# A helical minibinder for a phosphohistidine phosphatase

The starting design is an 82-residue minibinder that lays its third helix across the phosphohistidine phosphatase of Crateriforma, with its second helix touching one edge of the site.

Target sequence, possibly one domain of the protein: MDIPRLLLMRHAKSDWSDAGLDDHKRPLNRRGRHDAPRMADWVGQLGDLPDRILCSTATRARQTVDALVDRWDPSVDVIHTDELYLASPAGILGVIADSAGDAETLMVVGHNPGMATLASLLAGRPLEMPTAAIAVYSRSASTWDQIRDGGDVRCIGWMKPKAL

Starting design: METIEELAAKLQSLAERLRRELKKAGLSAEAIRKVKKHFMRVLRRMFKDSKSDEAEDIMEDFSESMHFVFKEALEEHRKGKR

Predicted complex (target, then binder):
Amino acid sequence: MDIPRLLLMRHAKSDWSDAGLDDHKRPLNRRGRHDAPRMADWVGQLGDLPDRILCSTATRARQTVDALVDRWDPSVDVIHTDELYLASPAGILGVIADSAGDAETLMVVGHNPGMATLASLLAGRPLEMPTAAIAVYSRSASTWDQIRDGGDVRCIGWMKPKAL
Amino acid sequence: METIEELAAKLQSLAERLRRELKKAGLSAEAIRKVKKHFMRVLRRMFKDSKSDEAEDIMEDFSESMHFVFKEALEEHRKGKR
């Protein structure tokens, strides 16, 4: 029996060299482009790849997801939404409730501080979310819209690029 | 030459100034955006002087936290103008 899984991911490391670029458009740097495929391989070792990815529209988040999907299989359903751009924990949960659908394994790619705060809340303990980190949970709640806090999931994994 | 401790102190000072500017009564959305533009210019200058992966990681975390603060300030202003 497959247990529904939630993966929370912060986008990979971004480039600061273009001072005139709007924050929403800021892309990955070279380290981020190397880290994202390595994190994709780690997720593959867990067994079940995401059915659906909910992704911030920020360029750095899109590029992170592009690297994951290129490593896995382009058949993964990717939904981009402005609602995940610098979203609060409640905002992230709202997008999950609205857009997760019937996904068995759901990944959300977004930004701190909301991502780290939500990851910690769901783990029931502090979790750091450096760029490209992924926190993995099994879902205890019956549906995606019932996830509120650590009683609704169980943290079963965590990884960051520097720990690989 | 700047240590991680010196960078952190500069970032704390910048965050405190941001909070004071955003507490000013009657700020228009235009005023909030001007504060953001100035803040981002200062932040980018500090980032330009960073030399290590550790400093870049700190700057990325700080930048996202501050962009979040600005986004929330603009949303609160929009709600108040309903």

All structures and outcomes here come from computation, and no affinity has been measured.

Helix 3 presents a row of acidic side chains to a basic surface. The binder's Asp53, Glu56 and Asp57 form salt bridges with the target's Lys13, while Asp61 and Glu64 reach the target's Arg10. Further along, the binder's Phe68 and Lys71 lie against the target's Leu86. From helix 2, Arg44 and Phe47 meet the target loop carrying Trp16 and Ala19.

Each change is made to the binder and judged against the current lead, which is initially the starting design.

## Helix 3 along the basic site and Leu86

The first design combines Glu60Ser, Glu64Ser and Phe68Tyr, and is predicted to bind worse. Glu60 hydrogen-bonds to the target's Ser14, and Glu64 forms salt bridges with the target's Arg10 and Arg60. The short, neutral serines only graze the surface. Tyr68 stays against the target's Ser88 and Pro113 but leaves Leu86. The lost carboxylates are a plausible cause, though the changes cannot be separated here.

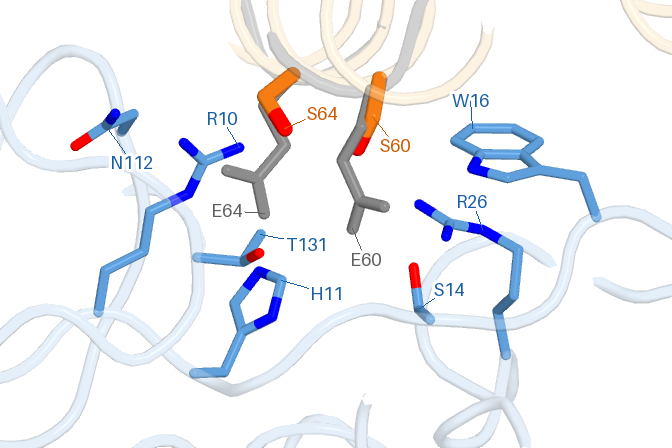
Glu64Ser and Glu60Ser near the target's Arg10, His11 and Ser14, with old side chains gray, new ones orange and target residues blue. The close-ups each come from a single predicted structure, whose polar contacts are dashed; only those that persist from model to model count as bonds in the text.

With Glu64Gln alone, predicted binding is much worse. Glutamine keeps hydrogen bonds to the target's His11 and Asn112 backbone, but loses the arginine salt bridges and the contact with His111. The binder's Glu60 and Lys71 also lose contacts. Since glutamine is almost the same size as glutamate, the likely lesson is that this pocket favors a negative charge.

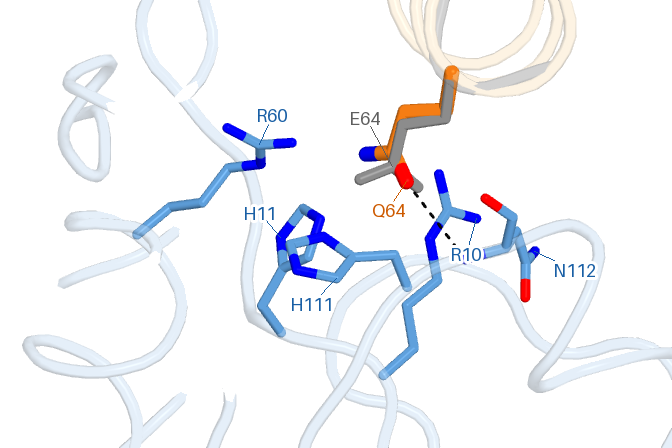
Glu64Gln beside the target's Arg10, His11, Arg60, His111 and Asn112.

Phe68Gln leaves predicted binding about the same. The phenyl ring rests against the target's Leu86, Ser88 and Pro113, whereas glutamine retains only Pro113. Meanwhile the binder's Lys71 trades its Leu86 contact for a hydrogen bond to the target's Tyr85 backbone, which may compensate. An aromatic ring appears optional here.

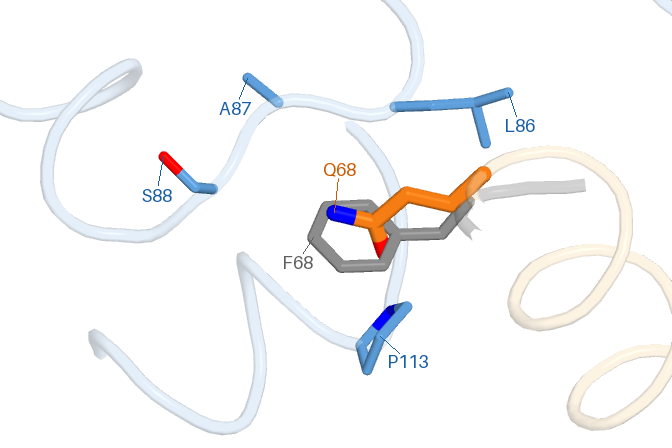
Phe68Gln near the target's Leu86, Ala87, Ser88 and Pro113.

A design carrying Asp57Glu, Asp61Ser and His67Ala is predicted to bind worse. The longer Glu57 gives up the target's Lys162, keeps Lys13, and reaches Arg10 and Thr131. Ser61 cannot reproduce the aspartate's salt bridge to Arg10, and Ala67 all but loses the histidine's contact with the target's Asp23. The new contacts apparently fail to cover the losses, but no single change can be blamed.

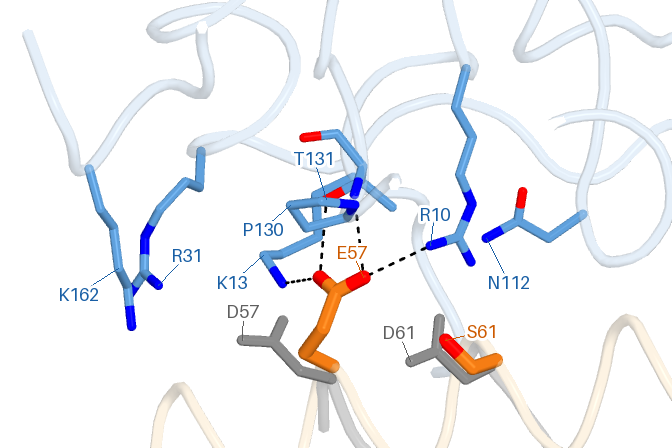
Asp57Glu and Asp61Ser among the target's Arg10, Lys13, Thr131 and Lys162.

Glu64Ser, now on its own, also gives worse predicted binding. Serine holds on to the target's Asn112 but loses the arginines and histidines that surround the glutamate. This change alone is therefore enough to cause a setback. Charge again seems important, although the contacts do not explain why glutamine fares worse still.

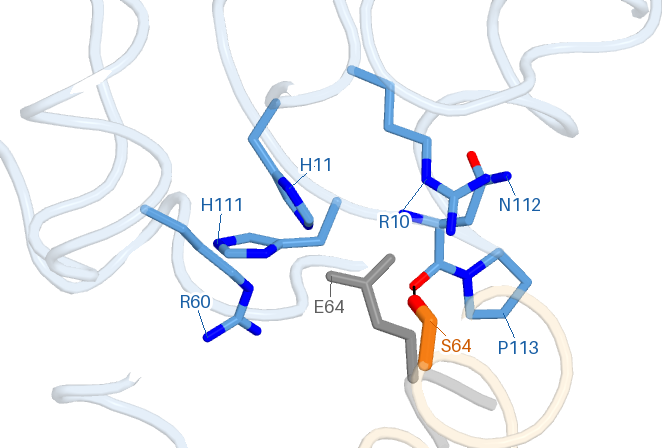
Glu64Ser with the target's Arg10, His11, Arg60, His111 and Asn112.

Together, Asp57Asn, Glu64Asp and His67Ser are predicted to bind worse than the current lead. Asn57 has a hydrogen bond to the target's Lys13 in place of salt bridges to Lys13 and Lys162. Asp64 still pairs with the target's Arg10 and Arg60 but loses His111, and Ser67 touches Leu86 instead of Asp23. Keeping the charge at position 64 does not protect this combination, though aspartate itself is never tested alone.

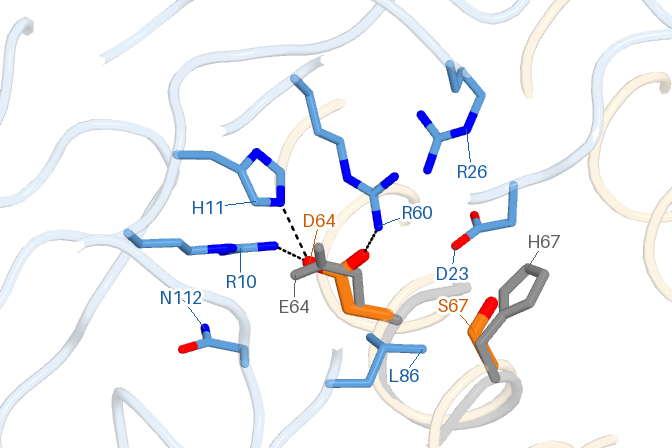
Glu64Asp and His67Ser near the target's Arg10, Asp23, Arg60 and Leu86.

For Lys71Pro, the prediction is much worse binding. Lysine lies against the target's Leu86, while proline makes no lasting contact. The binder's Phe68 also loses Leu86 and Ser88, and Phe47 leaves the target's Trp16. Proline lacks the backbone NH needed for helical hydrogen bonding, so a distorted helix 3 is a reasonable explanation for such widespread effects. The starting design remains the lead.

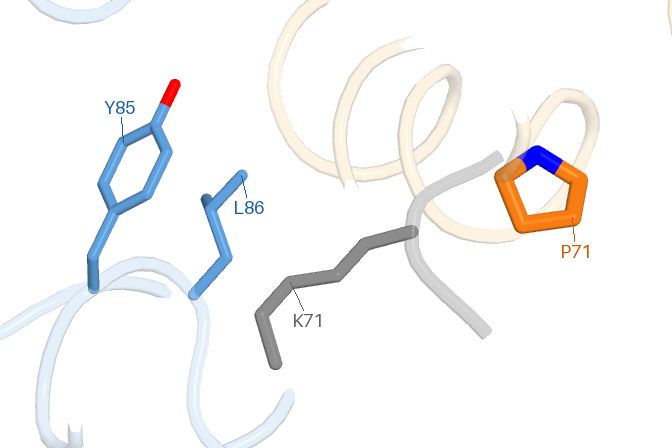
Lys71Pro beside the target's Tyr85 and Leu86.

## Around the Trp16 loop and the helices behind it

Glu60Trp is predicted to bind about as well as the current lead. The glutamate's hydrogen bonds to the target's Ser14 disappear, and the indole ring settles against Ser14, Trp16 and Arg26. Broad contact with aromatic and arginine side chains may offset the lost polar bonds, suggesting that this position accepts quite different chemistries.

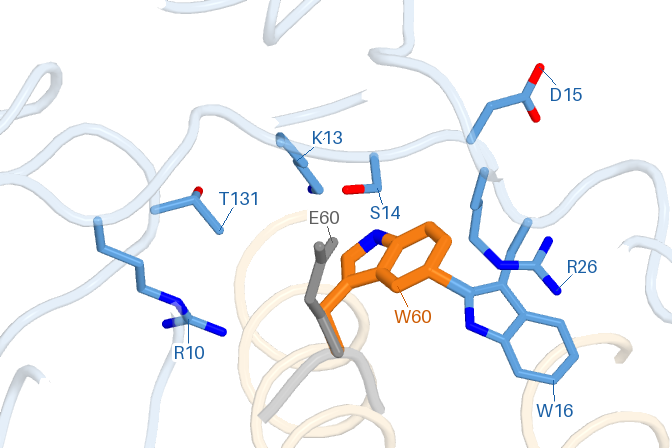
Glu60Trp near the target's Ser14, Trp16, Arg26 and Thr131.

Phe47Ile makes no appreciable difference to predicted binding. Both side chains touch the target's Trp16, and the binder's Glu60 gains a hydrogen bond to that tryptophan. A branched hydrophobic group seems to serve as well as a ring.

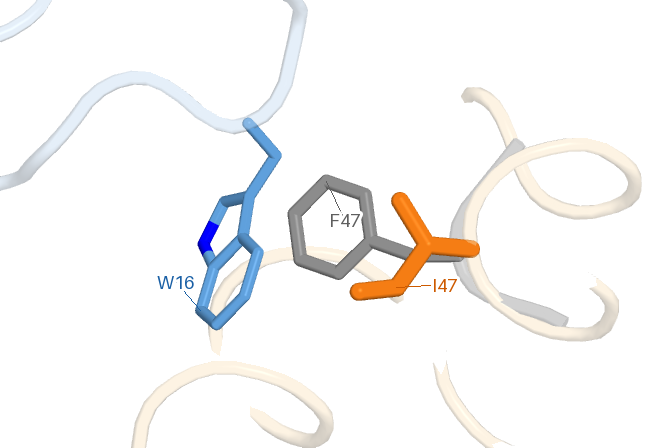
Phe47Ile next to the target's Trp16.

With Ala31Ser, predicted binding is again essentially unchanged. Neither alanine nor serine at this helix 2 position makes steady contact with the target, so the added hydroxyl has no partner there. Like the preceding changes, it is not carried forward.

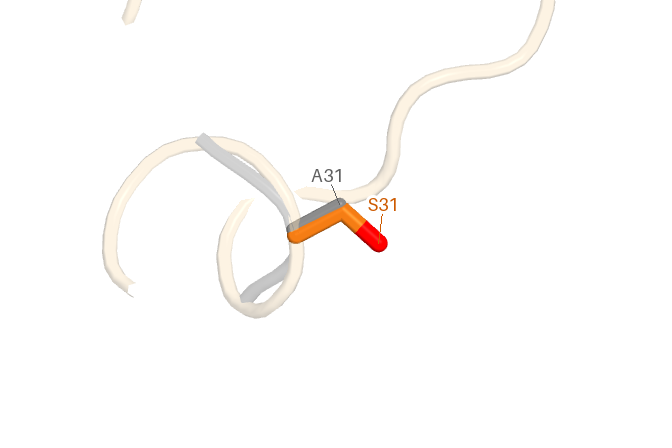
Ala31Ser on the binder, with no target residue close enough to draw.

Ser63Gly is predicted to bind better, and this design becomes the current lead. Serine sits against the target's Trp16, which glycine only brushes. One helical turn away, the binder's Glu60 gains a hydrogen bond to Trp16 and a salt bridge to the target's Lys13, while Glu56 and Asp57 lose their bridges to that lysine. Glycine usually destabilizes a helix, but removing the side chain here may let the target's loop fit better around Glu60.

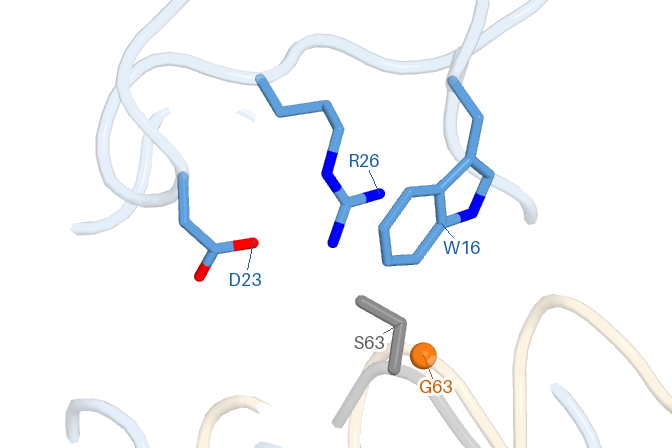
Ser63Gly near the target's Trp16, Asp23 and Arg26.

Adding Arg17Ile improves predicted binding further, so it joins Gly63 in the lead. This position is in helix 1, and neither residue has a steady contact with the target. The only new feature at the interface is that the binder's Arg44 comes near the target's Arg26, a like-charge pairing that should not help. The contacts do not explain the gain. Altered packing within the binder or a lower positive charge might contribute.

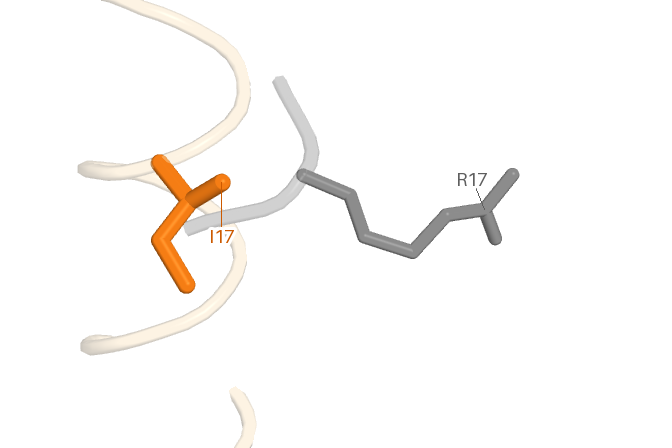
Arg17Ile, with the old binder laid onto the new pose and no target residue close enough to draw.

## The two flanks of the interface

Phe68Tyr, tested alone on the current lead, is predicted to bind about the same. Both rings rest against the target's Leu86 and Pro113, and the hydroxyl finds no hydrogen-bond partner on the target. Together with the glutamine result, this suggests a tolerant position, and the lead keeps phenylalanine.

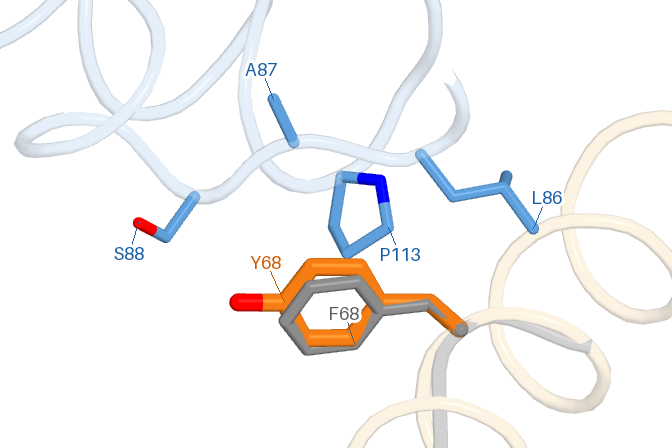
Phe68Tyr by the target's Leu86, Ala87, Ser88 and Pro113.

On the opposite flank, Arg44Leu has no clear effect on predicted binding and is not kept. Arginine hydrogen-bonds to the backbone of the target's Trp16 and Asp18, but sits near the positive Arg26. Leucine removes both the bonds and the like-charge approach while preserving contact with Trp16 and Ala19. The loss and the relief may cancel.

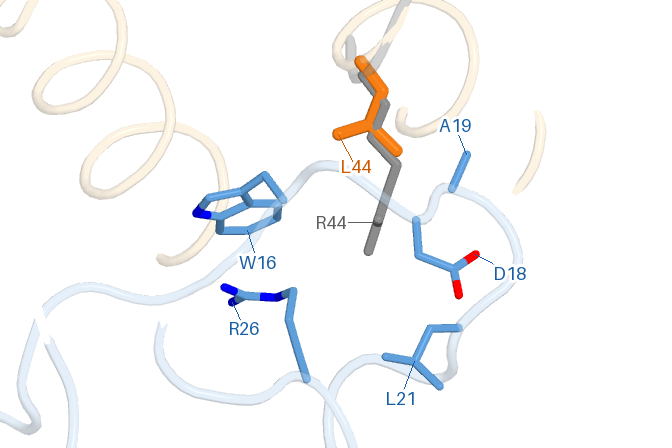
Arg44Leu near the target's Trp16, Asp18, Ala19 and Arg26.

The design combining Ile58Leu, Phe68Tyr and Arg78Glu is predicted to bind better and takes over as the lead. Tyr68 adds the target's Ser88 to the ring's contacts with Leu86 and Pro113. Binder positions 58 and 78, both in helix 3, have no steady target contact before or after. Leucine generally favors helices more than isoleucine does, and glutamate makes the binder more negative, which could suit a basic site. Tyrosine alone made no difference, so the other changes probably contribute, but neither can be credited individually.

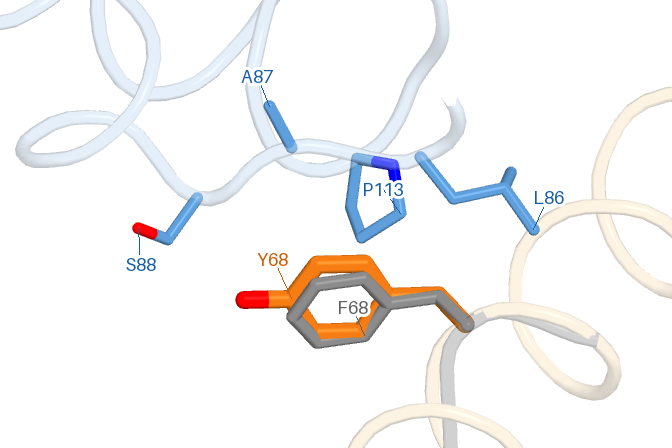
Phe68Tyr in the combined design, with the target's Leu86, Ala87, Ser88 and Pro113.

Met59Ala yields worse predicted binding, and methionine stays. Its long, flexible side chain lies against the target's Trp16, which alanine can hardly reach. The binder's Arg44 also exchanges a backbone hydrogen bond at Trp16 for one at the target's Leu21. Losing hydrophobic cover over the tryptophan is the likely cost.

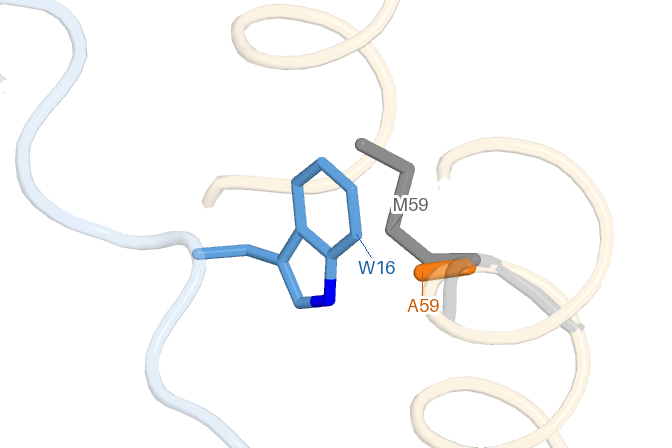
Met59Ala beside the target's Trp16.

## What this target wants from a binder

The best design carries Arg17Ile, Ile58Leu, Ser63Gly, Phe68Tyr and Arg78Glu. It is predicted to bind much better than the starting design, and its interface is modelled with confidence.

Final design: METIEELAAKLQSLAEILRRELKKAGLSAEAIRKVKKHFMRVLRRMFKDSKSDEAEDLMEDFGESMHYVFKEALEEHEKGKR

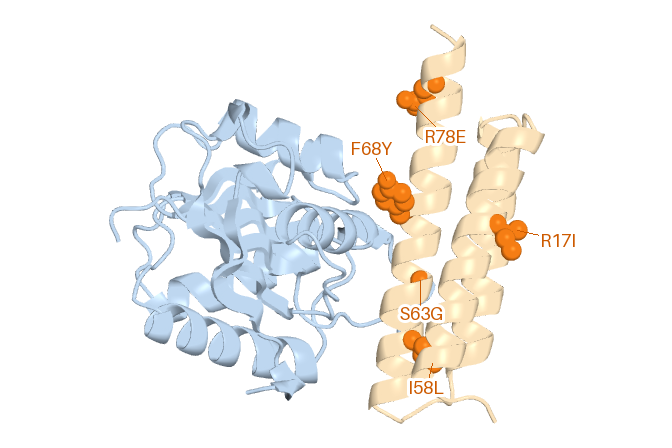
The final complex, with the target pale blue, the binder pale orange and side chains that differ from the start shown as orange spheres.

Above all, the predictions favor glutamate at binder position 64, where it pairs with the target's Arg10 and Arg60 and hydrogen-bonds to His11, His111 and Asn112. The binder's Asp53, Asp57 and Asp61 extend this charge matching to the target's Arg31, Lys162 and Arg10, though their individual contributions are untested.

Around the target's Trp16, the predictions favor a substantial hydrophobic side chain such as methionine at binder position 59, and glycine over serine at 63. Binder Glu60 engages this loop closely in the final design, although tryptophan did as well there before Gly63 was introduced. The binder's His67 meets the target's Asp23, while Tyr68 and Lys71 cover Leu86. Binder positions 44, 47 and 68 tolerate the single substitutions tried, and positions away from the target, such as 17, can still matter.

The predictions argue against neutralizing Glu64, trimming Met59 to alanine, or putting proline into the binding helix at position 71.